Mutating a nanobody against a Maf-like protein

Target, a Maf-like protein from Betaproteobacteria: MHRGAILGKPALPEHAAAMLRELSGDTHQVLTAVCVSFGEHEHACVQQNNVQFCPLGDAQIAAYIATGEPLDKAGAYGIQGIGGVFVQHLAGSFTGVMGLPVFETIALLQRCGAAVPPFQAASCA

Starting nanobody: QVQLVESGGGLVQPGGSLRLSCVDSRSIISSYTSNWYRQAPGKERELVAALTRTGETIYADSVKGRFTISRDNAKNTVYLQMRDLKPEDTAVYYCNLENVKLGIETPWGQGTQVTVSS

Predicted complex (target, then binder):
């Protein structure tokens, strides 16, 4: 069992509102930890992103919380959902911010010797 | 890395009071949101109270008006003052700190047991 240093989901609507007020109009970090184990091999990384929010008003925050989306998301928003309307700029991995950095995960699987789907469009042509 | 030590729990009768303390060895409480959670046997851990960096307080409905969260930055300590305790408040109480801009929170400690029984 991993004791996480990575922020979890908000526990209450008011907790989510407080998180969103902190993020409003500022740049924050989104971290996703990936650990891959295959056979006797294990590799891990922490994928980091910088996400810039537009300024948020209290009415916008309340409306977003009413959708229910923030309560199911670490950091109180989902970039791929309704919360994407707040994201002015992303430096990093879209899939990492979503919660599973696909590029990094495939790379870790390959380092463990796992067979990964081939993407051979050029060679198959 | 960050060590939070909860204390102040004990056995108390219904209607009694306790004050829980959470000491932060890294002196970061002024820059983080401070949380108190509790977990009763067979139940999931639930947020009880939070105090944001800017002083906003958040309480679970079940404890509003009975519990008060506070902090003393000079002592690096977060408090939970519990009044009018009820048997349903029986649980292990945990504190943690979170920073949503950095995307991190402190790991769980051992907690402090609160038992409310007649």
């Amino acid at each position: 069992m991993h004791r996480g240093a990575i922020l979890g989901k908000p526990a209450l609507p008011e907790h989510a509102a407080a998180m969103l007020r902190e993020l409003s109009g500022d740049t924050h970090q989104v971290l996703t930890a990936v650990c891959v184990s295959f056979g006797e091999h294990e590799h891990a990384c922490v994928q980091q992103n910088n996400v810039q929010f537009c300024p948020l008003g209290d009415a916008q925050i309340a409306a977003y919380i009413a959708t229910g989306e923030p309560l199911d998301k670490a950091g109180a928003y989902g970039i791929q959902g309704i919360g994407g309307v707040f994201v002015q700029h992303l430096a990093g991995s879209f899939t990492g911010v979503m919660g599973l950095p696909v590029f990094e995960t495939i790379a870790l699987l390959q380092r463990c010797g796992a067979a990964v789907p081939p993407f051979q469009a050029a060679s198959c042509a | 890395q960050v060590q939070l030590v909860e204390s102040g729990g004990g056995l108390v009768q219904p209607g009694g009071s306790l004050r829980l303390s959470c000491v932060d060895s890294r002196s970061i409480i002024s820059s983080y949101t401070s949380n108190w959670y509790r977990q009763a046997p067979g139940k999931e851990r639930e947020l009880v109270a939070a105090l944001t960096r800017t002083g906003e307080t958040i309480y679970a409905d079940s404890v509003k008006g009975r519990f008060t969260i506070s902090r003393d930055n000079a002592k690096n300590t977060v408090y939970l003052q519990m009044r009018d305790l009820k048997p349903e408040d029986t649980a292990v109480y945990y504190c943690n700190l979170e920073n949503v801009k950095l995307g991190i929170e402190t790991p769980w400690g051992q907690g402090t047991q609160v038992t409310v029984s007649s």

The site spanned a target helix (E14 to L23), a strand (H28 to L31) and nearby loops, including A5 to G8. The binder's framework and CDR2 met the helix, while CDR3 paired backbone to backbone with the target's A5, L7 and Q29. Numbering is sequential along each chain, not an antibody scheme. All structures and changes in binding were computed, not measured.

1. The mutations were E to D at position 56 (CDR2) and E to M at 105 (CDR3). E56 had salt-bridged target R21, and E105 had hydrogen-bonded to the backbone of target A5 and G8. The variant was predicted to be affinity-reducing. The shorter D56 lost the bridge, and methionine, lacking a carboxylate, lost the G8 bond. Either loss could have mattered.

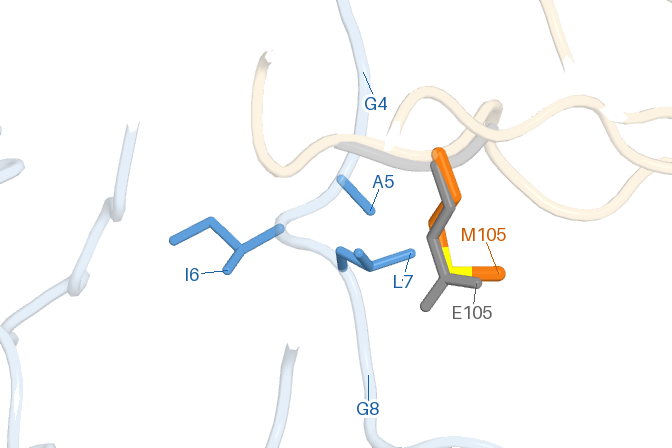
E to M at 105 beside target G4 to G8, with the old side chain gray, the new one orange and target residues blue. Throughout, dashed lines are the polar contacts of just the one model drawn; the description keeps to bonds found in a majority of the models.

2. In CDR3, E to D at position 98 came with L to I at 102. E98 had hydrogen-bonded to target H15, while L102 grazed target Q29 and L31. What the pair did, basically, was reduce predicted binding. I102 stayed peripheral, but D98 lost H15, probably for lack of reach.

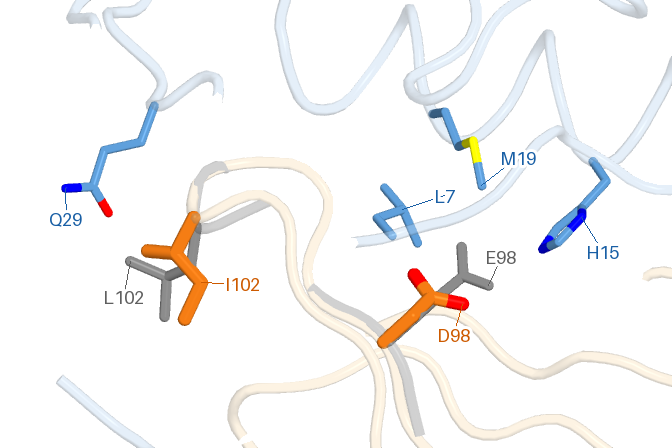
E to D at 98 and L to I at 102, with target L7, H15, M19 and Q29.

3. This variant had I to P at position 58 (CDR2) and N to Y at 99 (CDR3). I58 had rested on target E14, and N99 had brushed target L7. According to the prediction, it was far worse at holding the target. The complex could not be modelled reliably, so contacts offered no explanation, though proline can disrupt a strand.

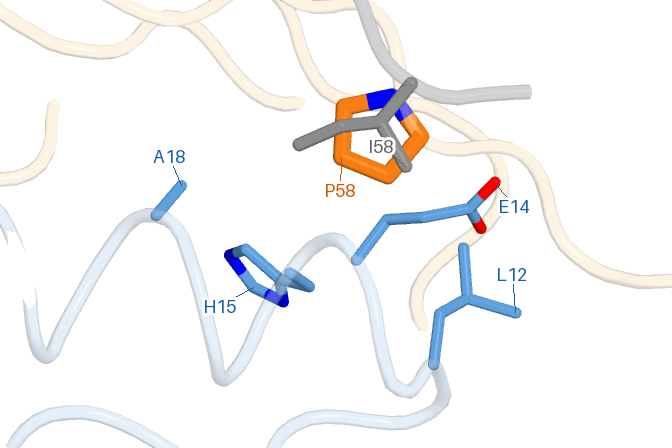
I to P at 58, with target L12, E14, H15 and A18.

4. CDR3 received G to Y at position 103 and I to V at 104. G103 had offered only a backbone bond to target L7, and I104 had made glancing contacts. For predicted binding, the pair was beneficial, and it became the running best. Y103 kept that bond and packed against target I6, L7, Q29, V30, L31 and A74, while V104 stayed marginal. The ring probably filled a largely nonpolar space that glycine left empty.

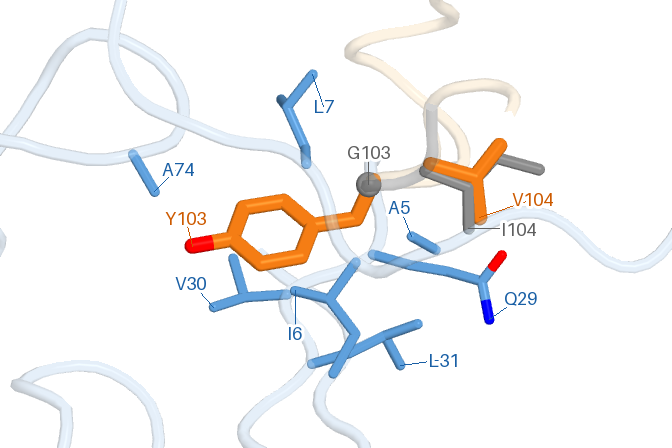
G to Y at 103 and I to V at 104, with target A5 to L7, Q29 to L31 and A74.

5. E to D at position 105 accompanied P to R at 107. E105 had held target A5, L7 and G8, and P107 had skimmed target G4. When these entered the running best, predicted binding declined sharply. Neither new residue made a lasting contact, and Y103 lost target A74 and its L7 backbone bond, suggesting that CDR3 had shifted.

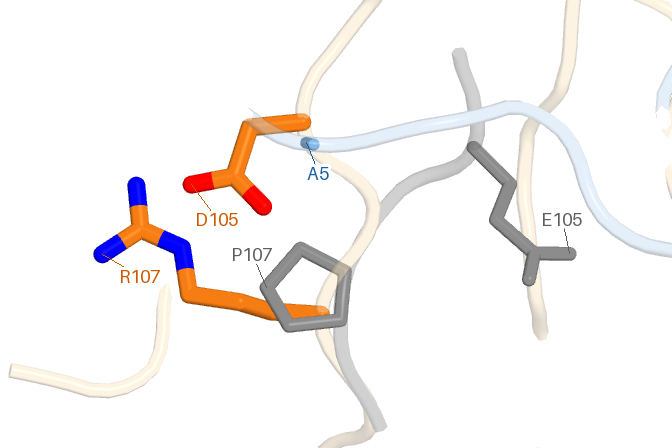
E to D at 105 and P to R at 107 near target A5, with the old binder laid onto the new pose.

6. The mutations were Y to A at position 103 and T to V at 106. Y103 had lain between the target's loops and strand, while T106 had no stable partner. The variant was predicted to be strongly affinity-reducing. A103 touched only target L31, V106 gained nothing, and E105 lost target G8. Removing the ring probably cost both packing and loop alignment.

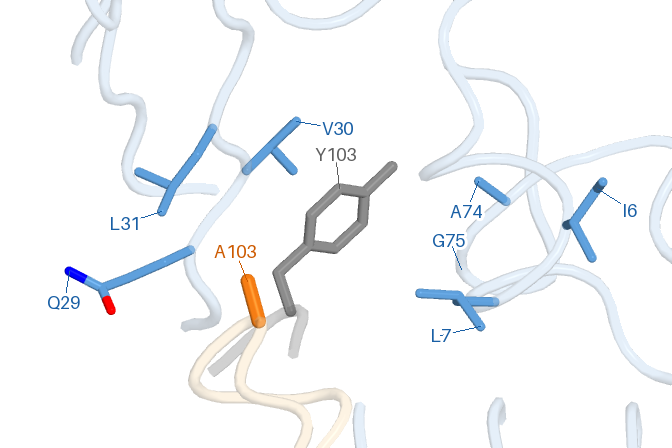
Y to A at 103, with target I6, L7, Q29 to L31, A74 and G75.

7. K to H at position 101 came with E to I at 105. K101 had salt-bridged target D26, and E105 had bonded to target G8. What this did was reduce predicted binding. H101 hydrogen-bonded to target D26 and the E22 backbone, while I105 kept target A5 and L7 but lost G8. The new contacts apparently did not replace what the charged side chains had supplied.

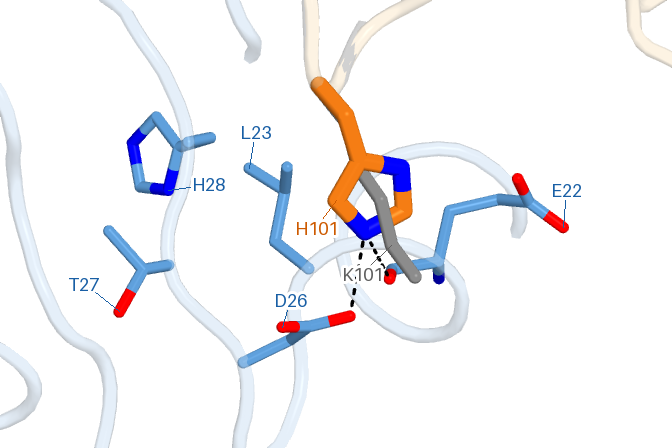
K to H at 101, with target E22, L23 and D26 to H28.

8. This variant combined L to R at position 102, lightly touching target Q29 and L31, with Y to G at 103, packed beside them. According to the prediction, the binder became worse at holding the target. R102 remained peripheral, and G103 kept only the backbone bond to target L7, so lost ring packing was the likelier cause.

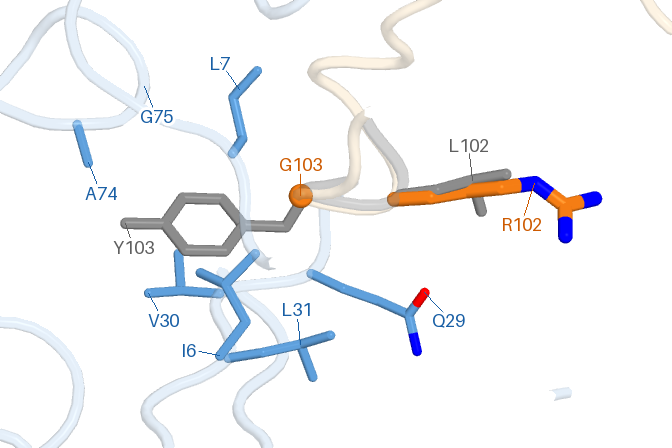
L to R at 102 and Y to G at 103, with target I6, L7, Q29 to L31, A74 and G75.

9. V to P at position 100 joined Y to G at 103. V100 had nestled against target L7, M19, E22, L23 and G75, and Y103 against the strand. For predicted binding, the pair was very harmful. P100 retained only target M19 and E22, and the ring's packing vanished. The drop exceeded variant 8's, hinting that valine's fit mattered too.

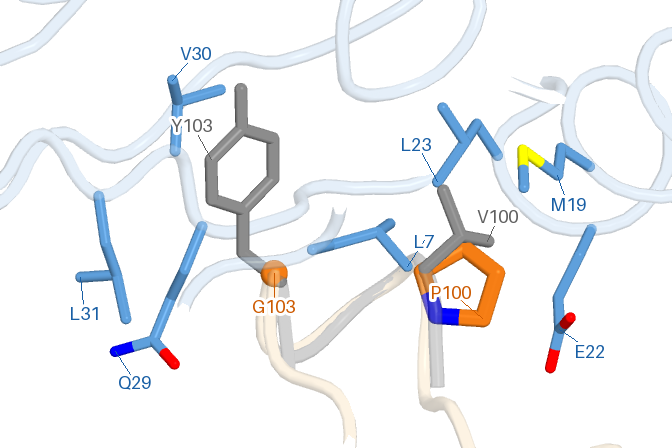
V to P at 100 and Y to G at 103, with target L7, M19, E22, L23 and Q29 to L31.

10. Y to N at position 103 and E to Q at 105 replaced residues bonded to target L7 and to A5 and G8, respectively. When they were introduced, predicted binding declined. N103 hydrogen-bonded to the target's L31 backbone and Q105 to its I6 backbone, but the original bonds were gone. The amides seemed poor compensation for those and the ring.

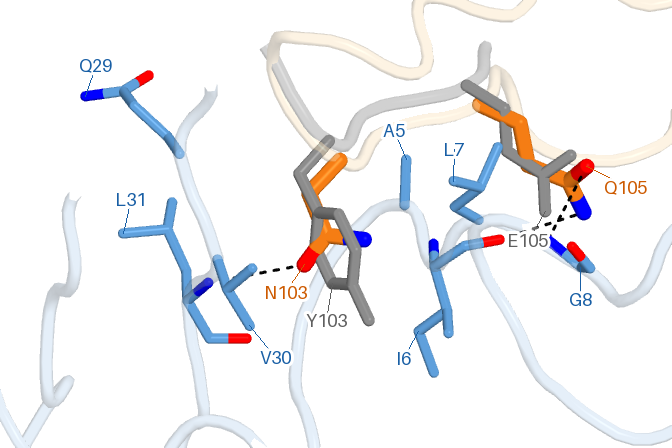
Y to N at 103 and E to Q at 105, with target A5 to G8 and Q29 to L31.

11. The mutations were E to R at position 56 and Y to W at 103. E56 had salt-bridged target R21, and Y103 had packed from target I6 across to A74. The variant was predicted to be affinity-enhancing and became the running best. W103 gave up target I6 but added H28, G75 and Y77. R56 lay against target R21 despite their like charges, so the larger ring was the likelier benefit, although neither mutation was tested alone.

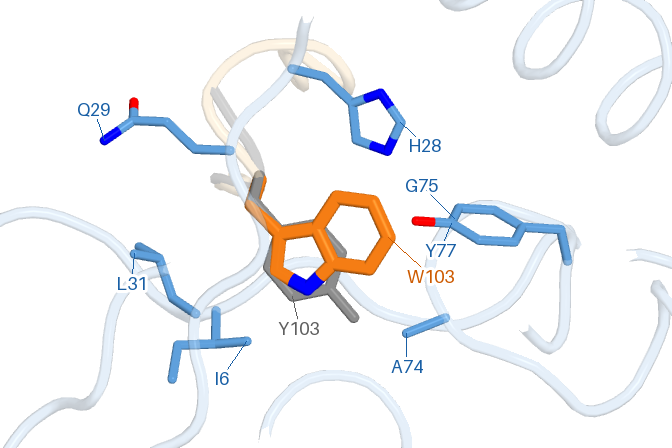
Y to W at 103, with target I6, H28, Q29, L31, A74, G75 and Y77.

12. T to I at position 52 (CDR2) came with W to Y at 103. T52 had grazed target A18, and W103 had reached target Y77. What the pair did was lower predicted binding. I52 packed on target A18, but R56 no longer leaned on target R21, and Y103 lacked tryptophan's extra reach. This fitted a preference for the larger ring.

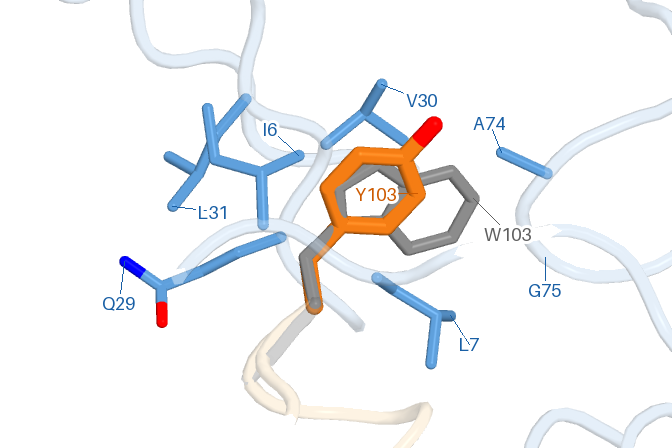
W to Y at 103, with target I6, L7, Q29 to L31, A74 and G75.

13. This variant had K to R at position 101, the partner of target D26, and W to G at 103, packed along the target strand. According to the prediction, it held the target far less well. R101 preserved the salt bridge and the backbone bond to target Q29, while G103 kept only its bond to target L7. The emptied space probably dominated.

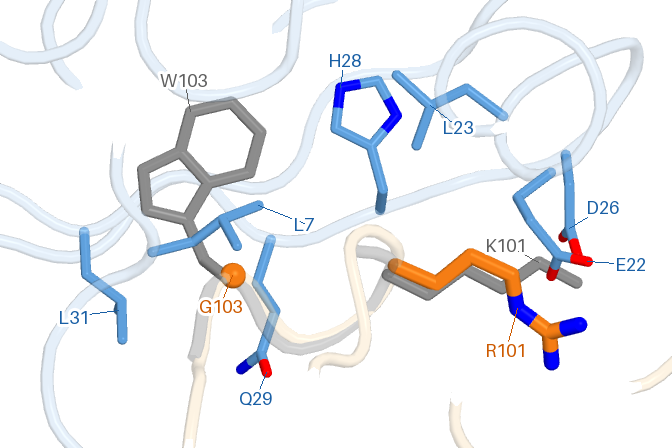
K to R at 101 and W to G at 103, with target L7, E22, L23, D26, H28, Q29 and L31.

14. I to Y at position 58 accompanied E to H at 105. I58 had touched target E14, and E105 target A5, L7 and G8. For predicted binding, these were very harmful. Y58 added target A18 and a hydrogen bond to R21, but H105 kept only target A5. E98 and V100 also lost packing on the helix, suggesting a disturbed fit.

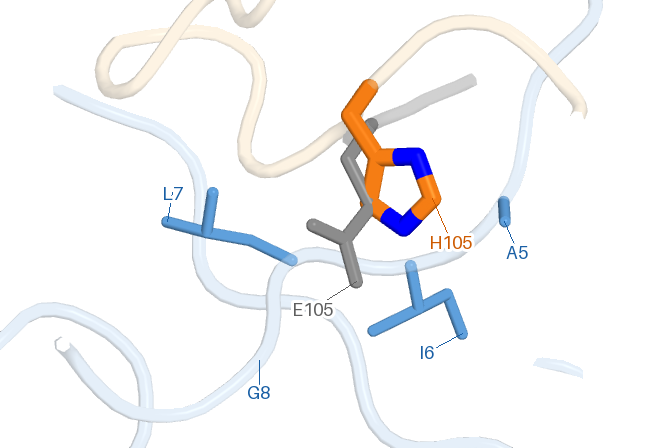
E to H at 105, with target A5 to G8.

15. V to T at position 100 and W to I at 103 replaced residues packed on the target's helix and strand, respectively. When both were introduced, predicted binding fell steeply. No dependable pose emerged. A hydroxyl among nonpolar neighbours and the missing ring were plausible but unconfirmed causes.

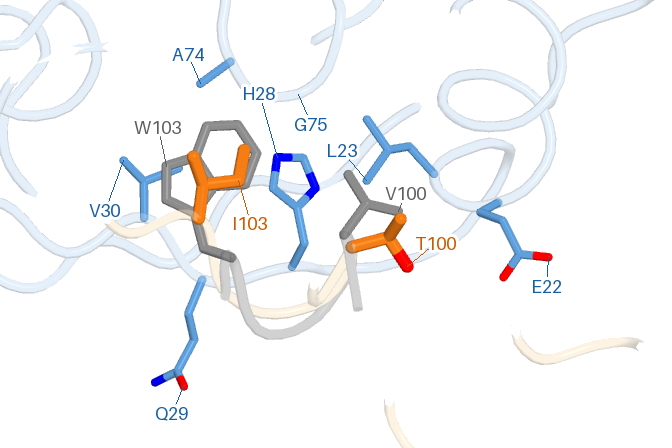
V to T at 100 and W to I at 103, with target E22, L23, H28 to V30, A74 and G75.

16. The mutations were E to Y at position 98 and W to L at 103. E98 had hydrogen-bonded to target H15, and W103 had spanned target L7 to Y77. The variant was predicted to be strongly affinity-reducing. Y98 packed on target L7, H15 and M19 without that bond, though binder N35 gained one to H15. L103 packed only on target V30, suggesting that hydrophobicity could not replace a broad ring.

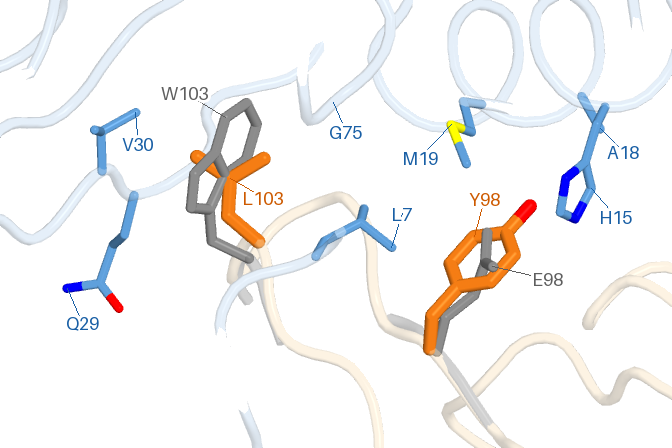
E to Y at 98 and W to L at 103, with target L7, H15, A18, M19, Q29, V30 and G75.

Variant 11 was the overall best, with a confidently modelled interface and better predicted binding than the start. It carried E to R at position 56, G to W at 103 and I to V at 104.

Final nanobody: QVQLVESGGGLVQPGGSLRLSCVDSRSIISSYTSNWYRQAPGKERELVAALTRTGRTIYADSVKGRFTISRDNAKNTVYLQMRDLKPEDTAVYYCNLENVKLWVETPWGQGTQVTVSS

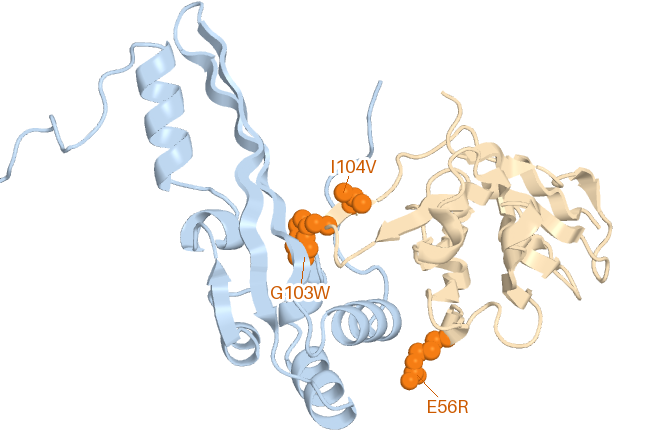
The final complex, with the target pale blue, the binder pale orange and side chains differing from the start as orange spheres.

Because mutations came in pairs, single-position preferences remained inferences. The predictions favored a large aromatic at binder position 103, especially tryptophan, filling the space lined by target L7, H28 to L31, A74, G75 and Y77. They favored glutamate at 105 for the target's G8 backbone and at 98 for H15, valine at 100 against M19 and L23, and a positive charge at 101 for D26, with CDR3's backbone bonds intact. Binder L47, R53 and I58 supported this along the helix, while the salt bridge from 56 appeared dispensable. The predictions argued against small or aliphatic residues at 103, shortening or replacing the glutamates at 98 and 105, and proline at 58 or 100.